Nanobody design against a Corynebacterium ATP-grasp domain-containing protein

Target sequence: MNIEGTCPLPVKPGMTVNQATKACYDSELGADTYEEQFEGWVDIETLEPGDPGRKVVCCVEDGKCVTVEMKYMEAPITDTCYGVDLNRRPAETAQESTERIAKELQSQGIRTEINDFLILLPDQLVAIEVNECVAWFDPAHWSLEDFLDTSYLA

Starting nanobody, numbered sequentially like the target: QVQLQESGGGLVQAGGSLRLTCALSERDDDISLLGWFRQPPGKEREFVASLFVSNDVTHYTDSVKGRFTISRDNAENTLYLQMNSLKTEDTAVYYCAASYLAFPKSQSGFDYWGQGTQVTVSS

Predicted starting complex, target first:
């Protein structure tokens, strides 16, 4: 699928755990869900015929999915972001792939920042770890300043 | 389920070095992030360092940059923290942790924690 800022998954940023679970169920997807309620995450697996293997993991705050992470479990990745291939090239380091993909997004006029090995799309509140995951941040929960802070401090 | 066990803590003089080891009881290919945290006496637990499993990219809190190194040995399923040029301010219980999230944004996003190992830096 092609990712263009809006979360294309049945699970969306801002959903409650119950809404996210129901969304997976209503989409006729196999879903294994468990939660550490009050510790802030949900592991929701979605299985689709012909998919390269994707896993959805949510960061939960106050019973809501404040981030939705889509993890790629198998290579090659078939998804694109604004038409840009999200695969790491065999001859590239992780940093080289990150810089190449960020430059491709920038060339399309998409505001793009790199923080270490993370590609940040501030206008969309989307974060990308090349070859690994795409994350959508709930704009009702995250300020732009908090989104851009990748320090992972508690 | 994965269990984490720290070792290598102890008493050391300021300016000295220690290497902490975190043994993971089994391989879990879904883990995205490994980290070290510490709890100084009378303070809340704080972030020290993290490592992305996918590409071994590391992050450090400012107070340890250039002195501490996080690394791992995937074959032995272990995480390390090399601590050099230790200061009395580094005195704490050190915890290793693992997360299924790449962007946990808080300690509550870490799924597995070790029991902790004491590091004491004397002047």
């Amino acid at each position: 699928m092609n990712i263009e800022g809006t979360c294309p998954l049945p699970v969306k940023p801002g959903m409650t755990v119950n809404q996210a679970t129901k969304a997976c169920y209503d989409s006729e997807l196999g879903a294994d869900t468990y939660e550490e309620q009050f510790e802030g995450w949900v592991d929701i697996e979605t299985l689709e015929p012909g998919d390269p293997g994707r896993k959805v993991v949510c960061c939960v705050e106050d019973g809501k999915c404040v981030t939705v992470e889509m993890k790629y479990m198998e290579a090659p990745i078939t998804d694109t972001c604004y038409g840009v291939d999200l695969n790491r090239r065999p001859a590239e380091t992780a940093q080289e792939s990150t810089e190449r993909i960020a430059k491709e997004l920038q060339s399309q006029g998409i505001r793009t920042e790199i923080n270490d090995f993370l590609i940040l799309l501030p206008d969309q509140l989307v974060a990308i770890e090349v070859n690994e995951c795409v994350a959508w941040f709930d704009p009702a929960h995250w300020s732009l300043e908090d989104f851009l802070d990748t320090s992972y401090l508690a | 389920q994965v269990q984490l066990q720290e070792s290598g803590g102890g008493l050391v003089q300021a300016g000295g070095s220690l290497r902490l080891t975190c043994a993971l009881s089994e391989r879990d290919d879904d883990i995205s992030l490994l980290g070290w945290f510490r709890q100084p006496p009378g303070k809340e637990r704080e972030f020290v360092a993290s490592l992305f499993v996918s590409n071994d990219v590391t992050h450090y809190t400012d107070s340890v940059k250039g002195r501490f190194t996080i690394s791992r040995d995937n074959a032995e399923n272990t995480l390390y923290l090399q601590m050099n040029s230790l200061k009395t301010e580094d005195t704490a219980v050190y915890y290793c942790a693992a997360s299924y999230l790449a962007f946990p944004k808080s300690q509550s996003g870490f799924d597995y924690w070790g029991q902790g190992t004491q590091v004491t830096v004397s002047s």

All structures and binding outcomes here are computed predictions, untested by experiment.

1. Binder S54 in CDR2 hydrogen-bonds to target E129 and touches E132, while L101 in CDR3 rests on target V57, C59 and E69. Quick sanity check on S54->T with L101->F: gain, loss or wash? Result: A predicted loss, with no reliable pose. Either larger side chain might crowd its site. The starting design remains the reference.

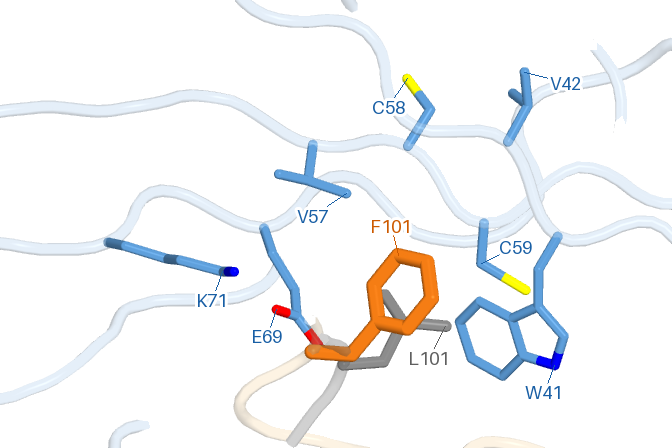
L101->F near target V57, C59 and E69, with the old side chain gray, the new one orange and target residues blue. Only one of the repeated predictions is pictured each time, with dashes for its possible hydrogen bonds; the text counts only contacts that most of the models share.

2. Binder S32 in CDR1 hydrogen-bonds to target K71, and P104 in CDR3 grazes target C59 and Y152. Do S32->T and P104->Q raise affinity? Result: No, predicted affinity falls, and the pose is uncertain. Removing proline may loosen the loop.

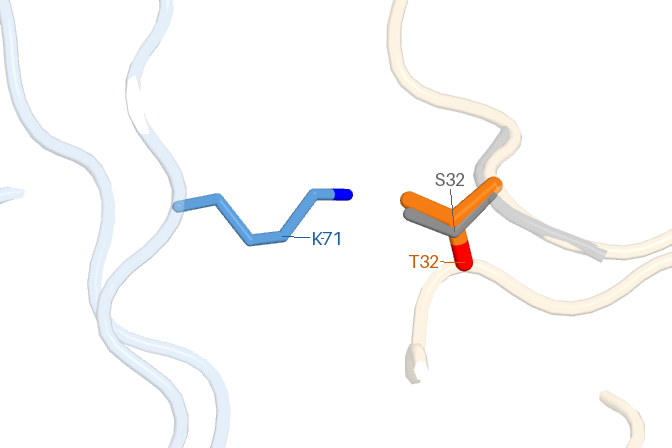
S32->T beside target K71, overlaid on the reference pose.

3. In CDR3, F103 nestles among target E69, L118, A127, C133, A135, F137 and Y152, and Q107 touches target A154. Is binding preserved, improved or reduced following F103->K and Q107->I? Result: Reduced in the prediction, without a dependable pose. A charge in this largely hydrophobic pocket is a plausible cause.

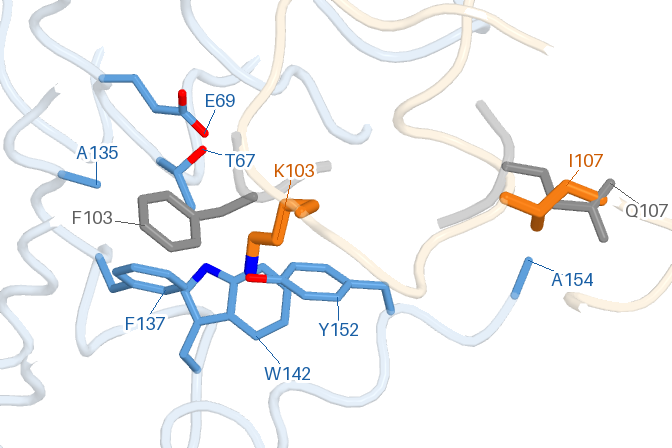
F103->K and Q107->I near target F137, Y152 and A154, overlaid on the reference pose.

4. Binder S32 bonds to target K71, as does the backbone of Y100 in CDR3, whose ring meets target W41. Are S32->G and Y100->K a gain, loss or wash? Result: A predicted loss, with no trustworthy pose. Glycine lacks the hydroxyl, and lysine may repel K71.

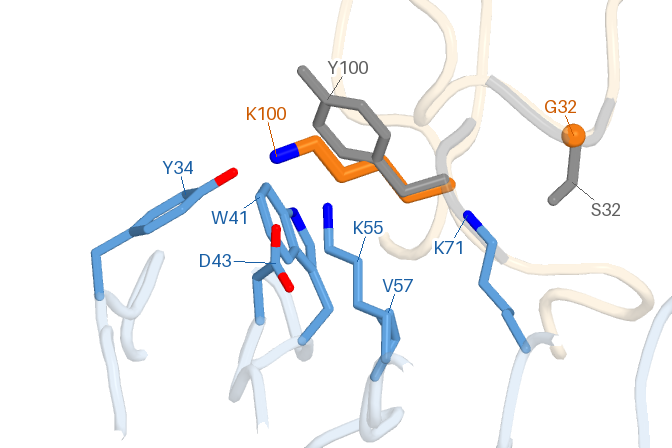
Y100->K and S32->G near target W41 and K71, overlaid on the reference pose.

5. F52 in CDR2 contacts target L118, E129 and Y152. K105 in CDR3 lies against target F137 and W142 and bonds to the D146 and D149 backbone. Do F52->H and K105->Y increase affinity? Result: No, computed affinity drops, and placement is uncertain. Tyrosine may be unable to reproduce lysine's bonds.

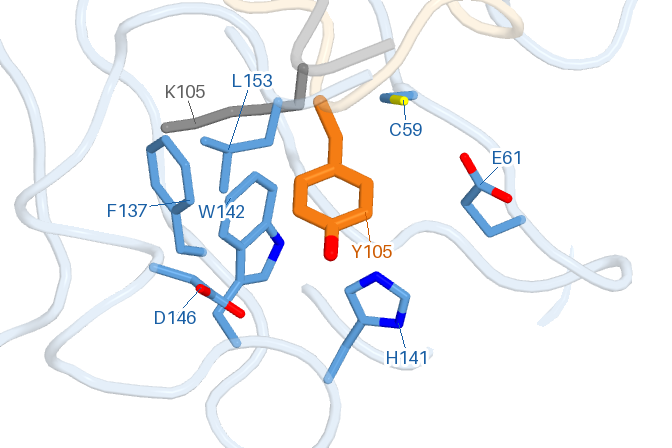
K105->Y near target F137, W142 and D146.

6. A102 in CDR3 makes a backbone hydrogen bond to target E69, and binder K105 contacts target F137 and W142. How does binding fare following A102->W and K105->N? Result: Predicted binding is reduced, with no convincing pose. Tryptophan may be too bulky, or asparagine too short.

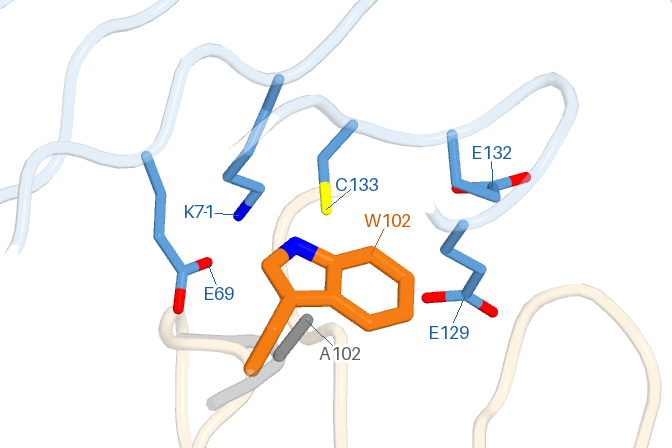
A102->W near target E69, K71 and C133, overlaid on the reference pose.

7. Binder S32 bonds to target K71, and binder Q107 touches target A154. Quick check on S32->Q with Q107->I: gain, loss or wash? Result: A predicted loss. The pose is too uncertain for contacts to explain it.

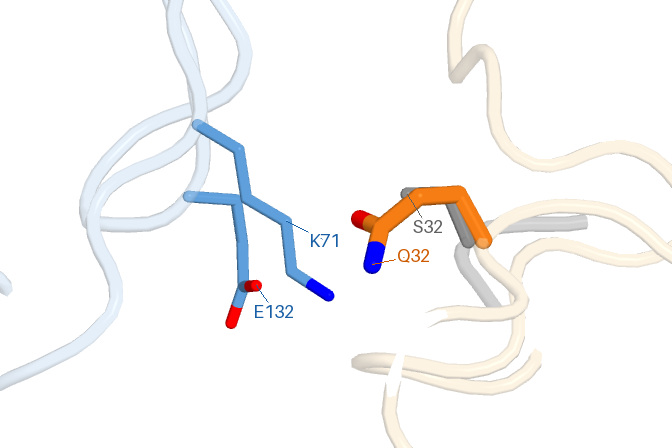
S32->Q near target K71 and E132.

8. Binder S32 bonds to target K71, and binder F103 fills the pocket lined by target L118 and F137. Do S32->H and F103->R improve affinity? Result: No, modelled affinity declines, with no reliable pose. Like lysine, arginine probably suits this pocket poorly. The reference is still the starting design.

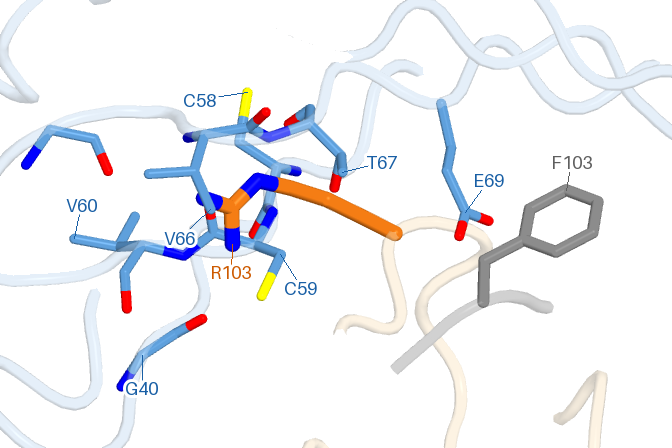
F103->R near target C59, T67 and E69, overlaid on the reference pose.

9. Binder F52 sits against target L118, E129 and Y152. Is binding preserved, improved or reduced following F52->R? Result: Greatly improved in the prediction, and this becomes the reference. R52 only brushes target L118 and E129. Binder S108 gains a hydrogen bond to target E61, while binder H59 loses one to target D116. These contacts hardly explain the gain, though positive charge may suit the acidic surroundings.

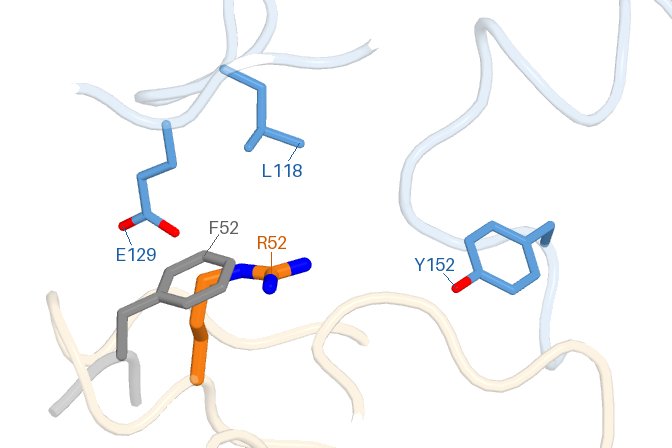
F52->R near target L118, E129 and Y152.

10. N55 in CDR2 touches target F117 and hydrogen-bonds to E129, while binder F103 occupies its pocket. Are N55->Y and F103->L a gain, loss or wash? Result: A predicted loss. Y55 trades those contacts for target R88 and A94. L103 keeps its backbone bond to target E69 and reaches C133 but loses A127 and A135, suggesting a less well filled pocket.

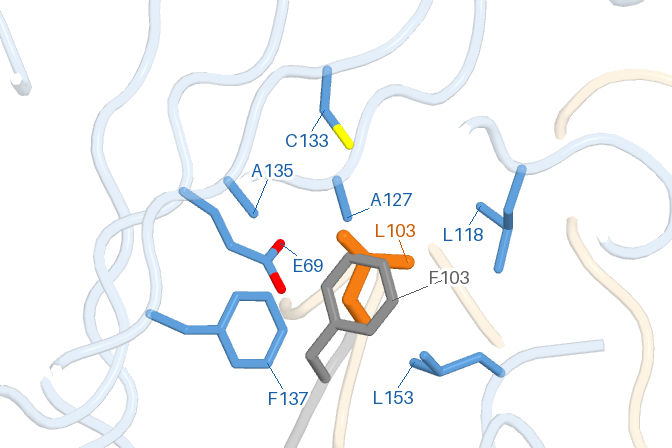
F103->L among target L118, C133, A135 and F137.

11. G109 in CDR3 has no lasting target contact. Is G109->F a gain-of-affinity replacement? Result: No, predicted affinity falls sharply. F109 presses on target C59 and E61, and binder S108 loses its bond to E61. The ring may cover that carboxylate without offering it a partner.

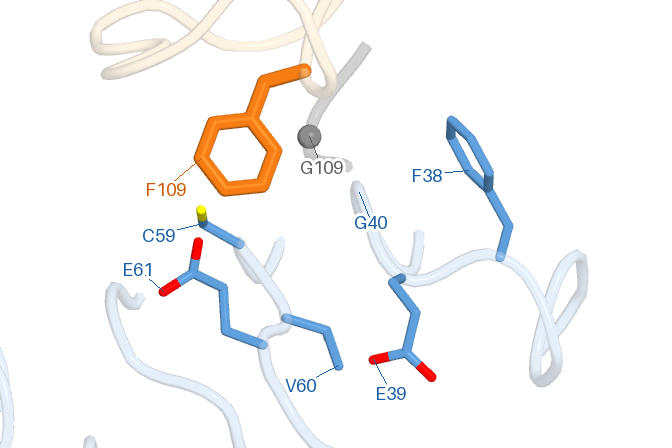
G109->F near target C59 and E61.

12. Binder G109 makes no steady contact, and D111, also in CDR3, grazes target Q37. What happens to binding following G109->H and D111->N? Result: Predicted binding improves, and both enter the reference. H109 meets target C59 and W142 and hydrogen-bonds to E61, taking over from binder S108. N111 bonds to target Q37, while binder L101 loses target V57. Unlike phenylalanine, histidine can satisfy E61, though the two replacements cannot be credited separately.

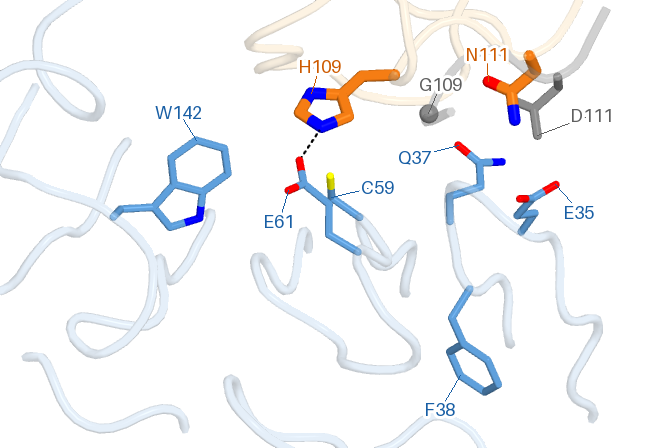
G109->H and D111->N near target Q37, C59, E61 and W142.

13. Binder Y100 now touches target Q37 and bonds through its backbone to K71, and binder L101 contacts target C59 and E69. Quick check on Y100->F with L101->M: gain, loss or wash? Result: A large predicted loss. F100 keeps the backbone bond but shifts to target W41 and V57, and M101 adds target T67. The contacts leave the size of the drop unexplained.

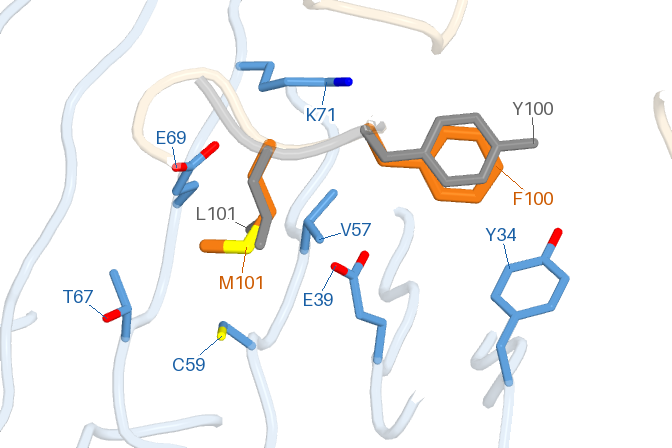
L101->M and Y100->F near target V57, C59, T67 and K71.

14. Binder S32 bonds to target K71, and binder Q107 now skims target Y152. Do S32->Y and Q107->A raise affinity? Result: No, predicted affinity is about unchanged, and the reference stays. Y32 leans on K71 and bonds to target E129, perhaps offsetting the hydrogen bonds that binder positions 30 and 32 lose to K71. A107 still skims Y152.

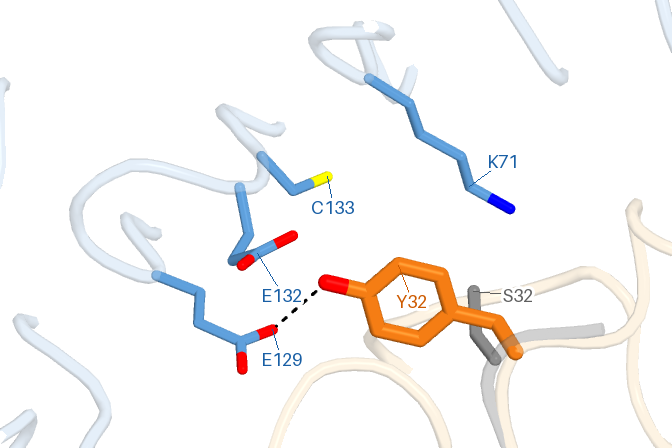
S32->Y near target K71 and E129.

15. S50 in CDR2 hydrogen-bonds to the backbone of target Y152. Is binding preserved, improved or reduced following S50->I? Result: Roughly preserved in the prediction, so the reference keeps serine. I50 just reaches target L153, and binder H59 loses its bond to the target S151 backbone. Both lost bonds appear dispensable.

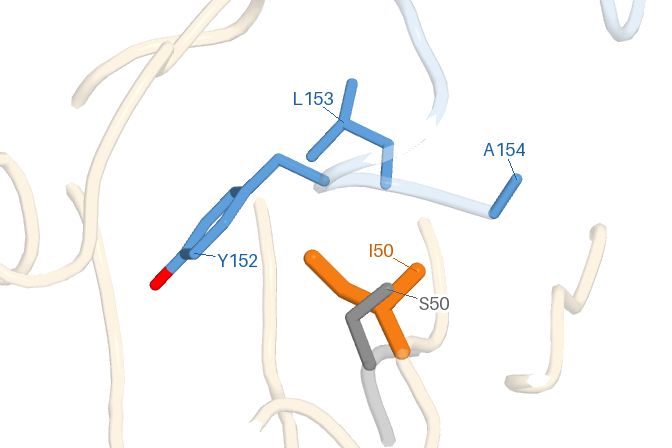
S50->I near target Y152 and L153.

16. Binder R52 now forms a salt bridge with target E129, while binder A102 touches target C133 and bonds through its backbone to E69. Are R52->Q and A102->D a gain, loss or wash? Result: A predicted loss. Q52 gives up the bridge. D102 pairs with target K71 but sits near acidic E69 and E129, and binder D30 loses its backbone bond to K71. Both replacements probably worsen the charge match.

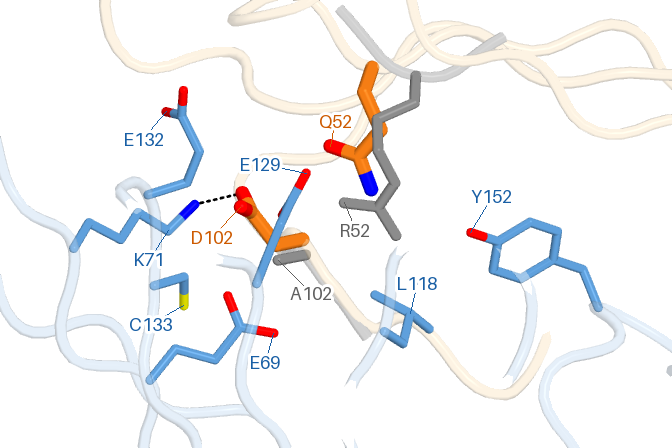
A102->D and R52->Q near target E69, K71 and E129.

17. Binder N55 touches target F117, and S108 in CDR3 grazes target E36. Do N55->F and S108->G increase affinity? Result: Yes, predicted affinity improves, and both join the reference. F55 spreads across target A94, F117 and E129, G108 brushes target E39, and binder H59 regains its bond to target D116. Broader packing may help, though neither replacement is tested alone, and the earlier tyrosine at 55 came with F103->L.

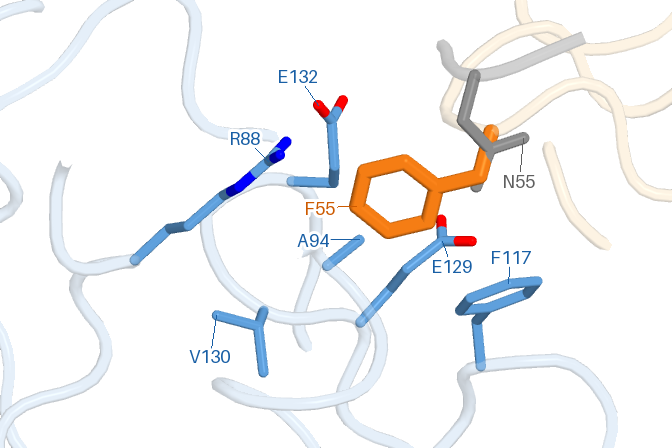
N55->F near target A94, F117 and E129.

The best design carries F52->R, N55->F, S108->G, G109->H and D111->N. Its modelled interface is confident, and its predicted binding is far better than at the start.

Final sequence: QVQLQESGGGLVQAGGSLRLTCALSERDDDISLLGWFRQPPGKEREFVASLRVSFDVTHYTDSVKGRFTISRDNAENTLYLQMNSLKTEDTAVYYCAASYLAFPKSQGHFNYWGQGTQVTVSS

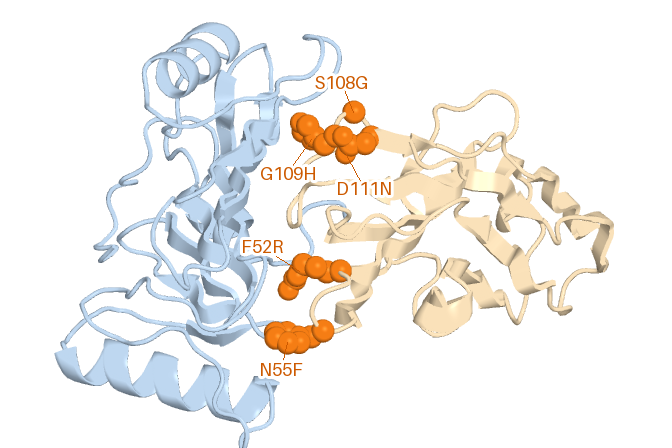
The final complex, with target pale blue, binder pale orange and side chains that differ from the start as orange spheres.

The predictions favor a CDR3 that keeps Y100, L101 and a small A102, with backbone bonds to target E69 and K71, and sets F103 against target L118, A135, F137 and Y152. They also favor a polar ring at binder 109 that bonds to target E61. In CDR2, arginine at 52, pairing with target E129, has the clearest support, and phenylalanine at 55 seems to suit target A94 and F117. In CDR1, D30 and S32 hold target K55 and K71.

Binder position 50 tolerates isoleucine, and tyrosine at 32 is tolerated alongside alanine at 107. The clearest thing to avoid is phenylalanine at 109. The predictions also discourage charged or smaller residues at 103, bulk or negative charge at 102, and changes to Y100, L101 or K105, although that evidence comes from paired replacements.